A site that mixes exposed hydrophobic side chains with charged and polar groups poses a double problem: a binder must cover the former while compensating the latter for the water they lose. The Bsr4717 protein from Bacteroidales presented such a surface to a series of variants of a helical, 91-residue minibinder. All structures and binding effects were computed, not measured, and may be mistaken.

Target sequence: MTRDSKFINNESEHQYEFHVEGYVAKIEYLKSANGEIYLTHTGVPAELGGKGIGSQLVEKVLNDIEQQGLHVIPRCPFVSDYIQKHPEWERIVLKNS

Starting binder, the first baseline: SIDFEAMSEEELYDLLLKRNIEAFKAANDGKTGMSEEEVRAFFKENLDKMLKEFDVLVDEMSEAEKAKLAEKSAIRHMMLLVVKRRRDRNQ

Predicted complex (target, then binder):
């Protein structure tokens, strides 16, 4: 069965979404006047737990921010921990954050 | 069912901390690799930074924008209330 996952930047709700198996994992954000993106909360439904969905979502989000040419400020502990484990992403983290 | 508007700054802060820790544990399959005290200290530091930055970010928003921001996120609703109560206290 082809997987029906979908990654969306829901700008009107200020959140990235990863739709998997009828559930939604999300990372909430706020964008500063300078276009810097504060990642503030990660929510992974219990139904998707243990499947690496949170890590996949973070990677897709950071890739999207990089493709926009913007910087990220990881205030969500899950994202902060992800970047600590994958330090190559420091290239897009706003300095002094 | 929870009336955040009725909660004190301290109650809101403690609930924010609890909810952020719960969300992190859920995302990590219930495992953190840290003691309870280490988890709490780590998340407190992060939450304090976020609240200061959130205060600046929402100051640029209209009341209508803030209301919409809080409409579907308990986390953002509680953060808005904490920063408001801190501003009122520091007046």
């Amino acid at each position: 069965m082809t997987r029906d996952s979908k990654f969306i930047n829901n700008e009107s709700e200020h959140q990235y979404e990863f739709h998997v198996e009828g559930y939604v994992a999300k990372i909430e954000y706020l964008k500063s006047a300078n276009g810097e993106i504060y990642l503030t909360h990660t929510g992974v439904p219990a139904e998707l737990g243990g499947k690496g969905i949170g890590s996949q979502l973070v990677e897709k989000v950071l890739n999207d921010i990089e493709q926009q040419g913007l910087h990220v400020i990881p205030r969500c502990p899950f994202v902060s921990d992800y970047i600590q484990k994958h330090p190559e992403w420091e290239r897009i983290v706003l300095k002094n954050s | 069912s929870i009336d955040f508007e009725a909660m004190s700054e301290e109650e809101l802060y403690d609930l924010l901390l609890k909810r952020n820790i719960e969300a992190f544990k859920a995302a990590n399959d219930g495992k953190t690799g840290m003691s309870e005290e280490e988890v709490r200290a780590f998340f407190k530091e992060n939450l304090d930074k976020m609240l200061k930055e959130f205060d600046v970010l929402v100051d640029e928003m209209s009341e209508a924008e803030k209301a919409k921001l809080a409409e579907k996120s308990a986390i953002r609703h509680m953060m808005l209330l904490v920063v408001k109560r801190r501003r009122d206290r520091n007046q």

The first step, N46R, replaced an asparagine in binder helix 2 that lay against target P77. Predicted engagement of the target waned sharply. No reliable pose emerged, so it was only an inference that arginine was too long for the space.

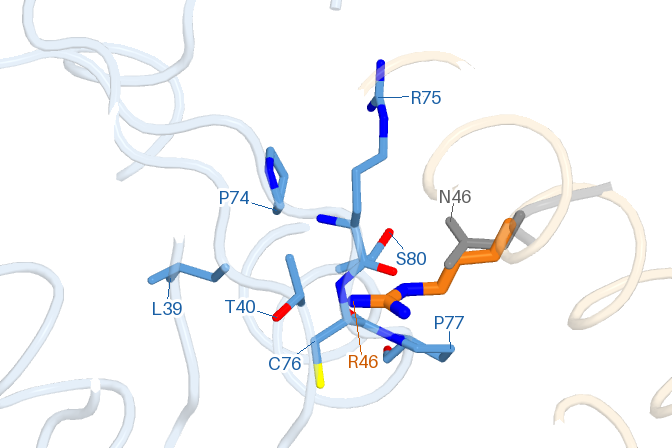
N46R overlaid on the earlier pose near target R75, P77 and S80, with the old side chain gray, the new one orange and target residues blue. The close-ups each come from a single predicted structure, whose polar contacts are dashed; a bond that most other predictions lack is treated as absent in the text.

N28L/E53Y altered a helix 1 asparagine touching target F78 and a helix 2 glutamate that lay against target Y38 and formed a salt bridge with R75. The variant was predicted to be strongly affinity-lowering. It could not be placed with confidence; loss of the ion pair may have contributed, but neither mutation was tested alone.

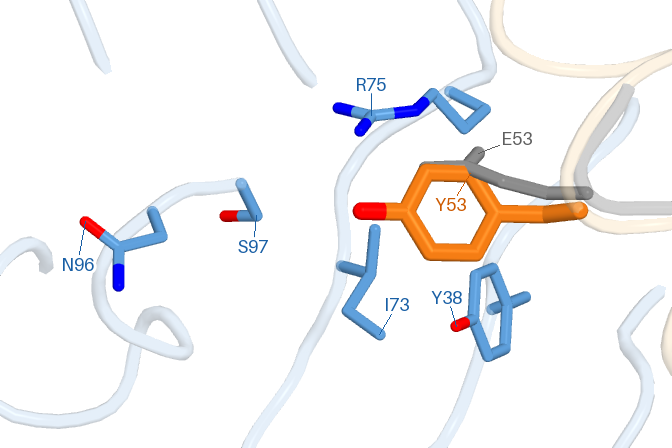
E53Y overlaid on the earlier pose, near target Y38, I73 and R75.

A27G removed a helix 1 methyl group that rested on target F78. In this mutant, modelled binding was diminished. Glycine only grazed target V44 and F78, and probably sacrificed both nonpolar contact and helix stability.

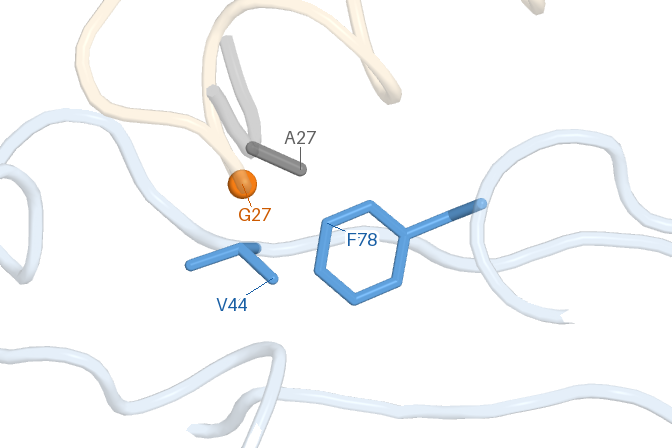
A27G beside target V44 and F78.

M50H/E60F changed two helix 2 residues, a methionine lying across target T40 and R75 and a glutamate with no lasting target contact. Within the binder, the change greatly decreased predicted affinity. No dependable pose was obtained. A rigid, polar ring may have substituted poorly for flexible methionine, although E60F could have shared the blame.

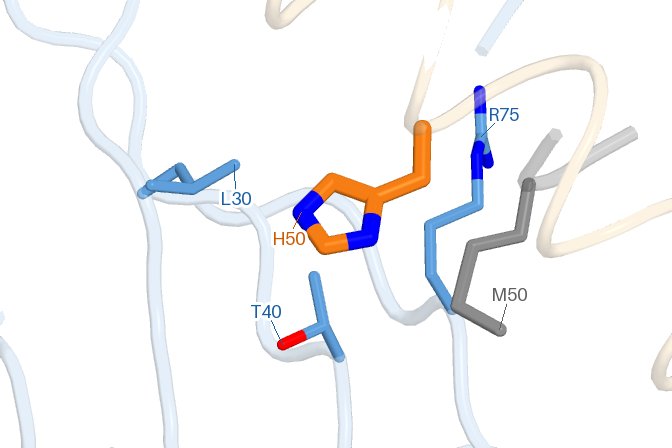
M50H with target L30, T40 and R75.

K49T/K68R replaced a helix 2 lysine touching target R75 and a helix 3 lysine without a steady target partner. In short, the prediction was no real change in binding. Threonine still met target R75 and the new arginine found no partner, apparently leaving the interface much as it was.

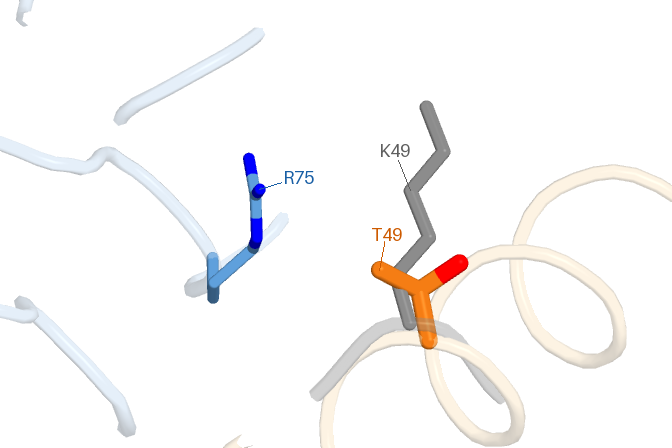
K49T beside target R75.

L57Y enlarged a helix 2 leucine nestled against target strand residues L30, S32 and Y38. Next to the baseline, the variant was predicted to bind far worse. Its placement was uncertain, but a patch that accommodated leucine plausibly lacked room for a phenol ring.

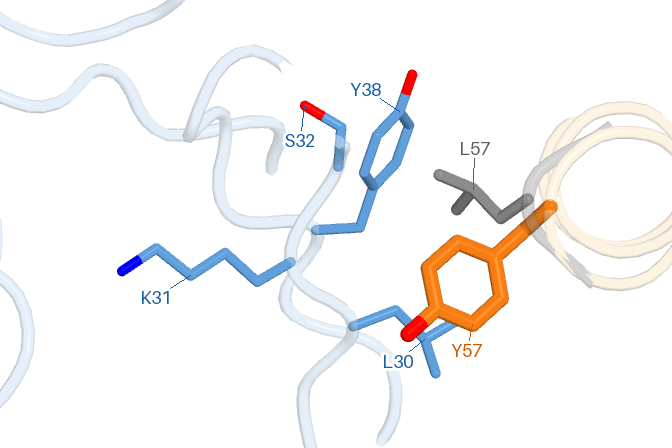
L57Y among target L30, S32 and Y38.

R76Y exchanged a helix 4 arginine that hydrogen-bonded to the backbone of target E13 and H14. Computed engagement of the target fell steeply. No convincing arrangement was found; tyrosine presumably could not imitate the guanidinium group, which can donate hydrogen bonds to several carbonyls at once.

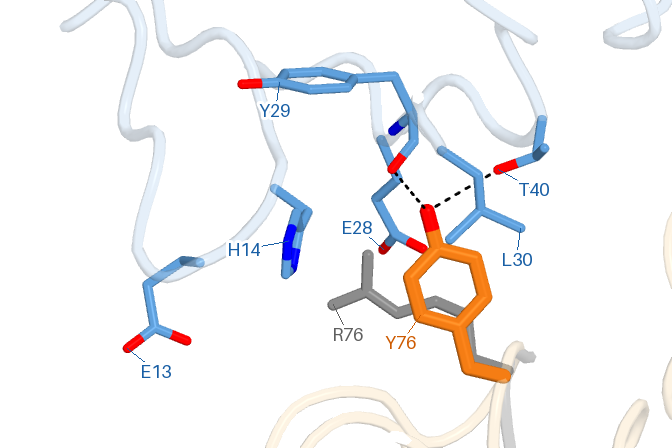
R76Y near target E13, H14 and E28.

E53D shortened the binder glutamate that contacted target Y38 and paired with R75. The variant was predicted to be strongly affinity-enhancing and became the baseline. Aspartate kept the Y38 contact and the salt bridge, though it no longer packed against R75. Elsewhere, binder F42 met target P77, and binder R76 reached target E28 and the backbone of Y29. With charge conserved, the shorter side chain may have let the whole binder seat better.

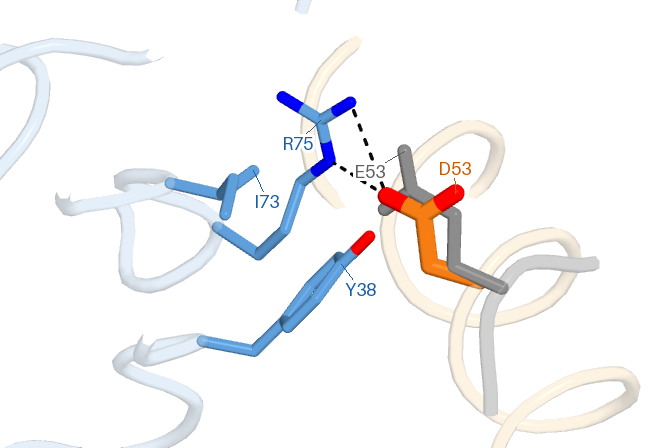
E53D with target Y38, I73 and R75.

K68D reversed the charge of the helix 3 lysine, which still lacked a steady target contact. The mutant's expected binding was diminished. Aspartate merely brushed target H14, binder K72 gained contacts with target S12 and E13, and binder R76 lost its bond to target Y29. These mixed shifts gave no clear explanation, although aspartate's low helix propensity may have mattered.

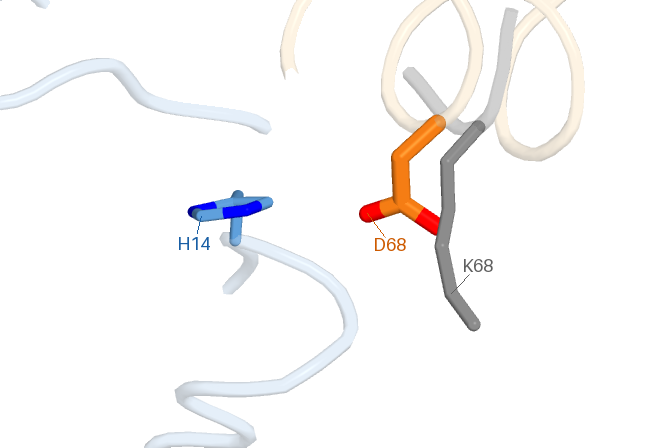
K68D beside target H14.

N20Q/F43V lengthened a helix 1 asparagine that scarcely reached target H41 and P77, and shrank a helix 2 phenylalanine resting on that proline. This change within the binder increased its predicted affinity and was carried forward with E53D. Glutamine hydrogen-bonded to target H41 and the backbone of T40, while valine retained the P77 contact. Binder D29 gained a bond to the backbone of target G52, though binder A27 and R76 gave up some contacts. The amide's longer reach was a plausible cause, but its share could not be separated from that of F43V.

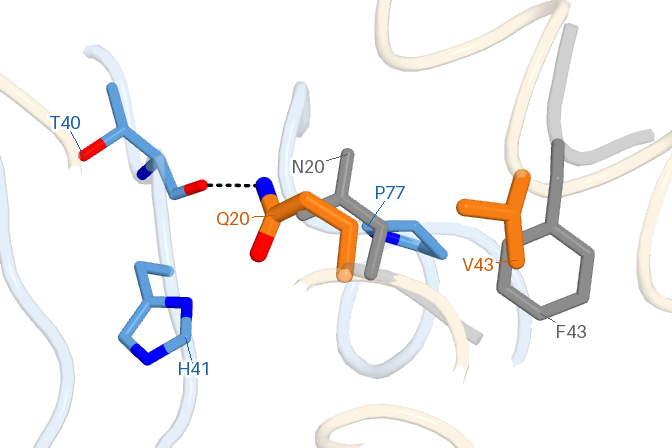
N20Q/F43V with target T40, H41 and P77.

N28G deleted the helix 1 side chain that leaned on target F78. In brief, modelled binding was about the same, and the baseline stood. Glycine hardly touched F78, but binder A27 picked up target T42, perhaps offsetting the loss.

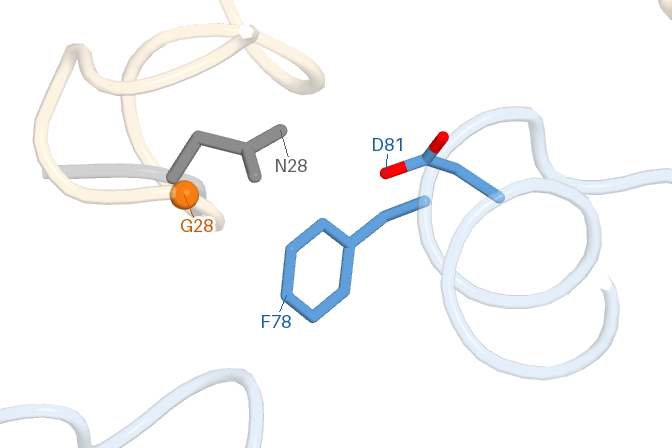
N28G near target F78 and D81.

D29I/M50Q replaced the binder's loop aspartate, bonded to the backbone of target G50 and G52, and its methionine on target T40 and R75. Compared with the baseline, the variant was expected to bind worse. Isoleucine touched target G49 and G50 but made no hydrogen bonds, whereas glutamine kept methionine's contacts and added a bond to the T40 backbone. This pointed to the lost loop bonds as the cost, without proving it.

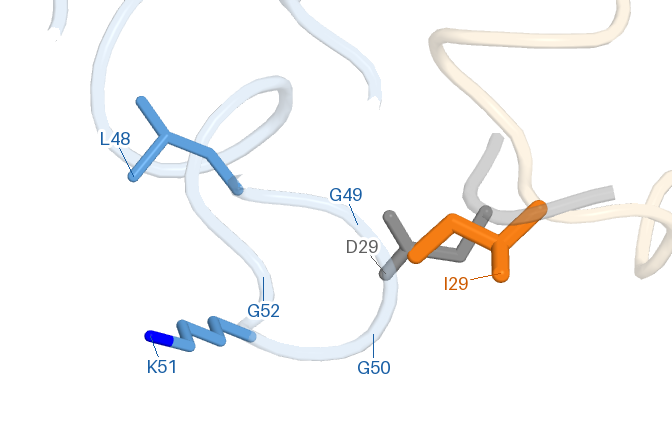
D29I beside the target loop from L48 to G52.

N28H/D53H put histidines in place of the asparagine on target F78 and the aspartate that met target Y38 and R75. Predicted engagement persisted essentially unchanged, and neither mutation was kept. Binder H28 retained F78 and hydrogen-bonded to target D81. Binder H53 lay against target Y38, I73 and R75 and hydrogen-bonded to that arginine, which now had the like charge of binder K49 nearby. The new contacts may together have made up for the salt bridge.

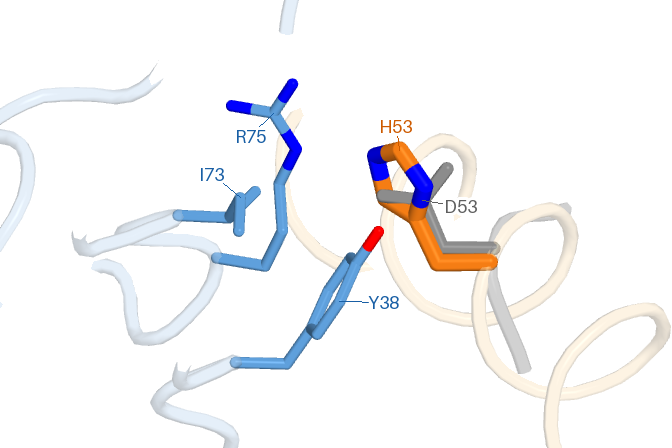
D53H with target Y38, I73 and R75.

N28K gave a positive charge to the same binder position beside target F78. The variant was predicted to be affinity-preserving and was not adopted. Lysine maintained the F78 contact and paired with target D81, but also approached target K85, so attraction and repulsion may have cancelled.

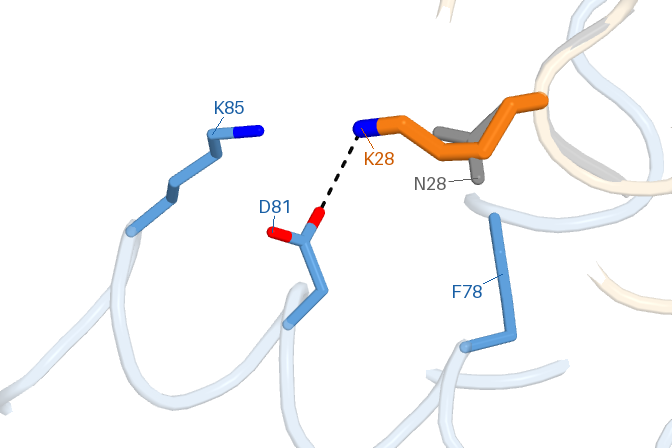
N28K near target F78, D81 and K85.

K49N/K68E replaced the binder lysines that touched target R75 and, faintly, S12. The mutant's computed binding was preserved, leaving the baseline in place. Asparagine stayed against R75, glutamate hydrogen-bonded to target H14, and binder K72 and R76 added contacts. These additions evidently brought little net benefit, but the result suggested that negative charge alone did not explain K68D.

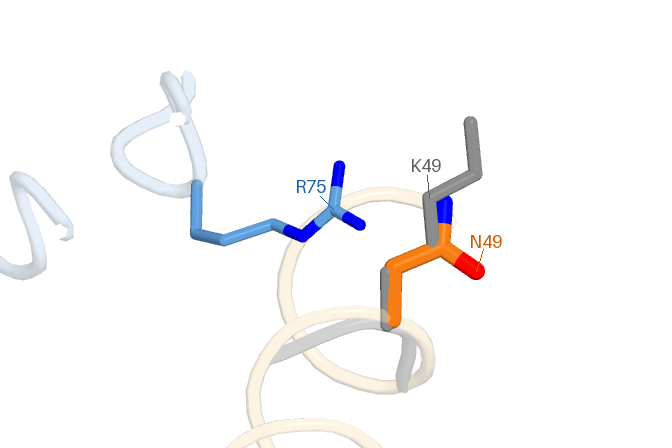
K49N beside target R75.

K68E/I75K combined the same mutation near target S12 with replacement of a helix 4 isoleucine that covered target H41. Set against the baseline, the variant was predicted to bind worse. The new lysine lay on target L30 instead, and the glutamate only skimmed S12 and H14. Binder L69 lost target H14 and binder S73 lost its bond to target E28, though binder D29 now touched target G49 in place of bonding to G52. Since K68E had been tolerated alongside K49N, I75K was the likelier cause.

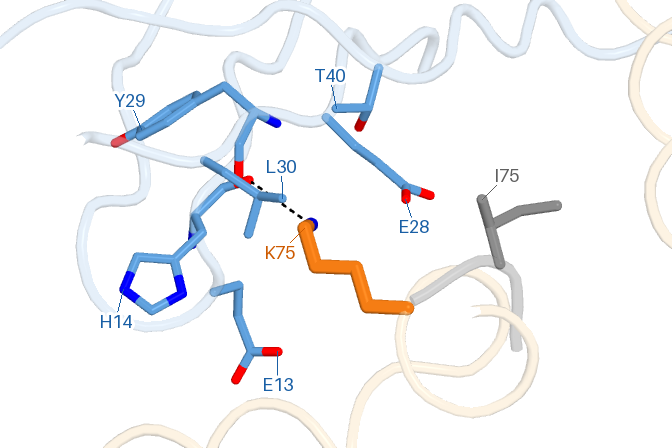
I75K near target H14, E28 and L30, with the old binder overlaid on the new pose.

The best design of the series was N20Q/F43V/E53D, which had a confidently modelled interface and was predicted to bind far better than the start.

Final sequence: SIDFEAMSEEELYDLLLKRQIEAFKAANDGKTGMSEEEVRAFVKENLDKMLKDFDVLVDEMSEAEKAKLAEKSAIRHMMLLVVKRRRDRNQ

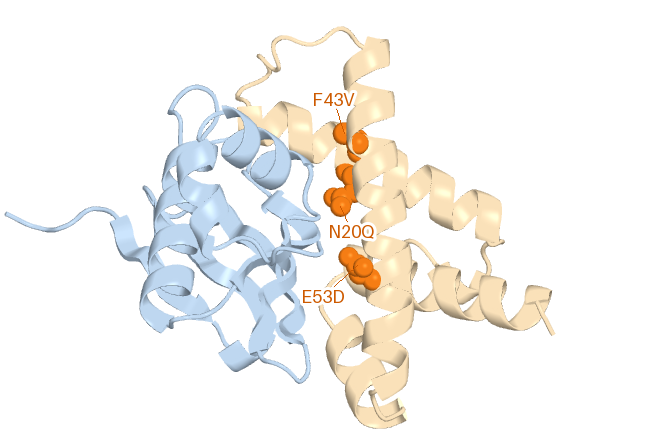
The final complex, with the target pale blue, the binder pale orange and the N20Q/F43V/E53D side chains as orange spheres.

Against this target, the predictions favored a short acid at binder position 53, facing target R75, although histidine served comparably in the company of N28H. They also favored glutamine at 20, reaching target T40 and H41, together with valine at 43 on target P77. Nonpolar contact came from binder F24 and A27 at target F78, M50 at target T40 and R75, L57 at target L30 and Y38, and I75 at target H41. Polar anchoring came from binder N46 beside target P77 and S80, and from binder D29 and R76, both bonded to the target backbone. Of these, F24 was never varied, and the evidence for D29, M50 and I75 came only from paired mutations.

Binder positions 28 and 49 accepted several side chains without predicted gain. The predictions disfavored arginine at 46, tyrosine at 57 or 76, glycine at 27 and aspartate at 68, as well as the pairs carrying tyrosine at 53, histidine at 50, isoleucine at 29 or lysine at 75. Overall, they favored side chains sized to the space available and polar groups of the right reach, more than added bulk or extra contacts alone.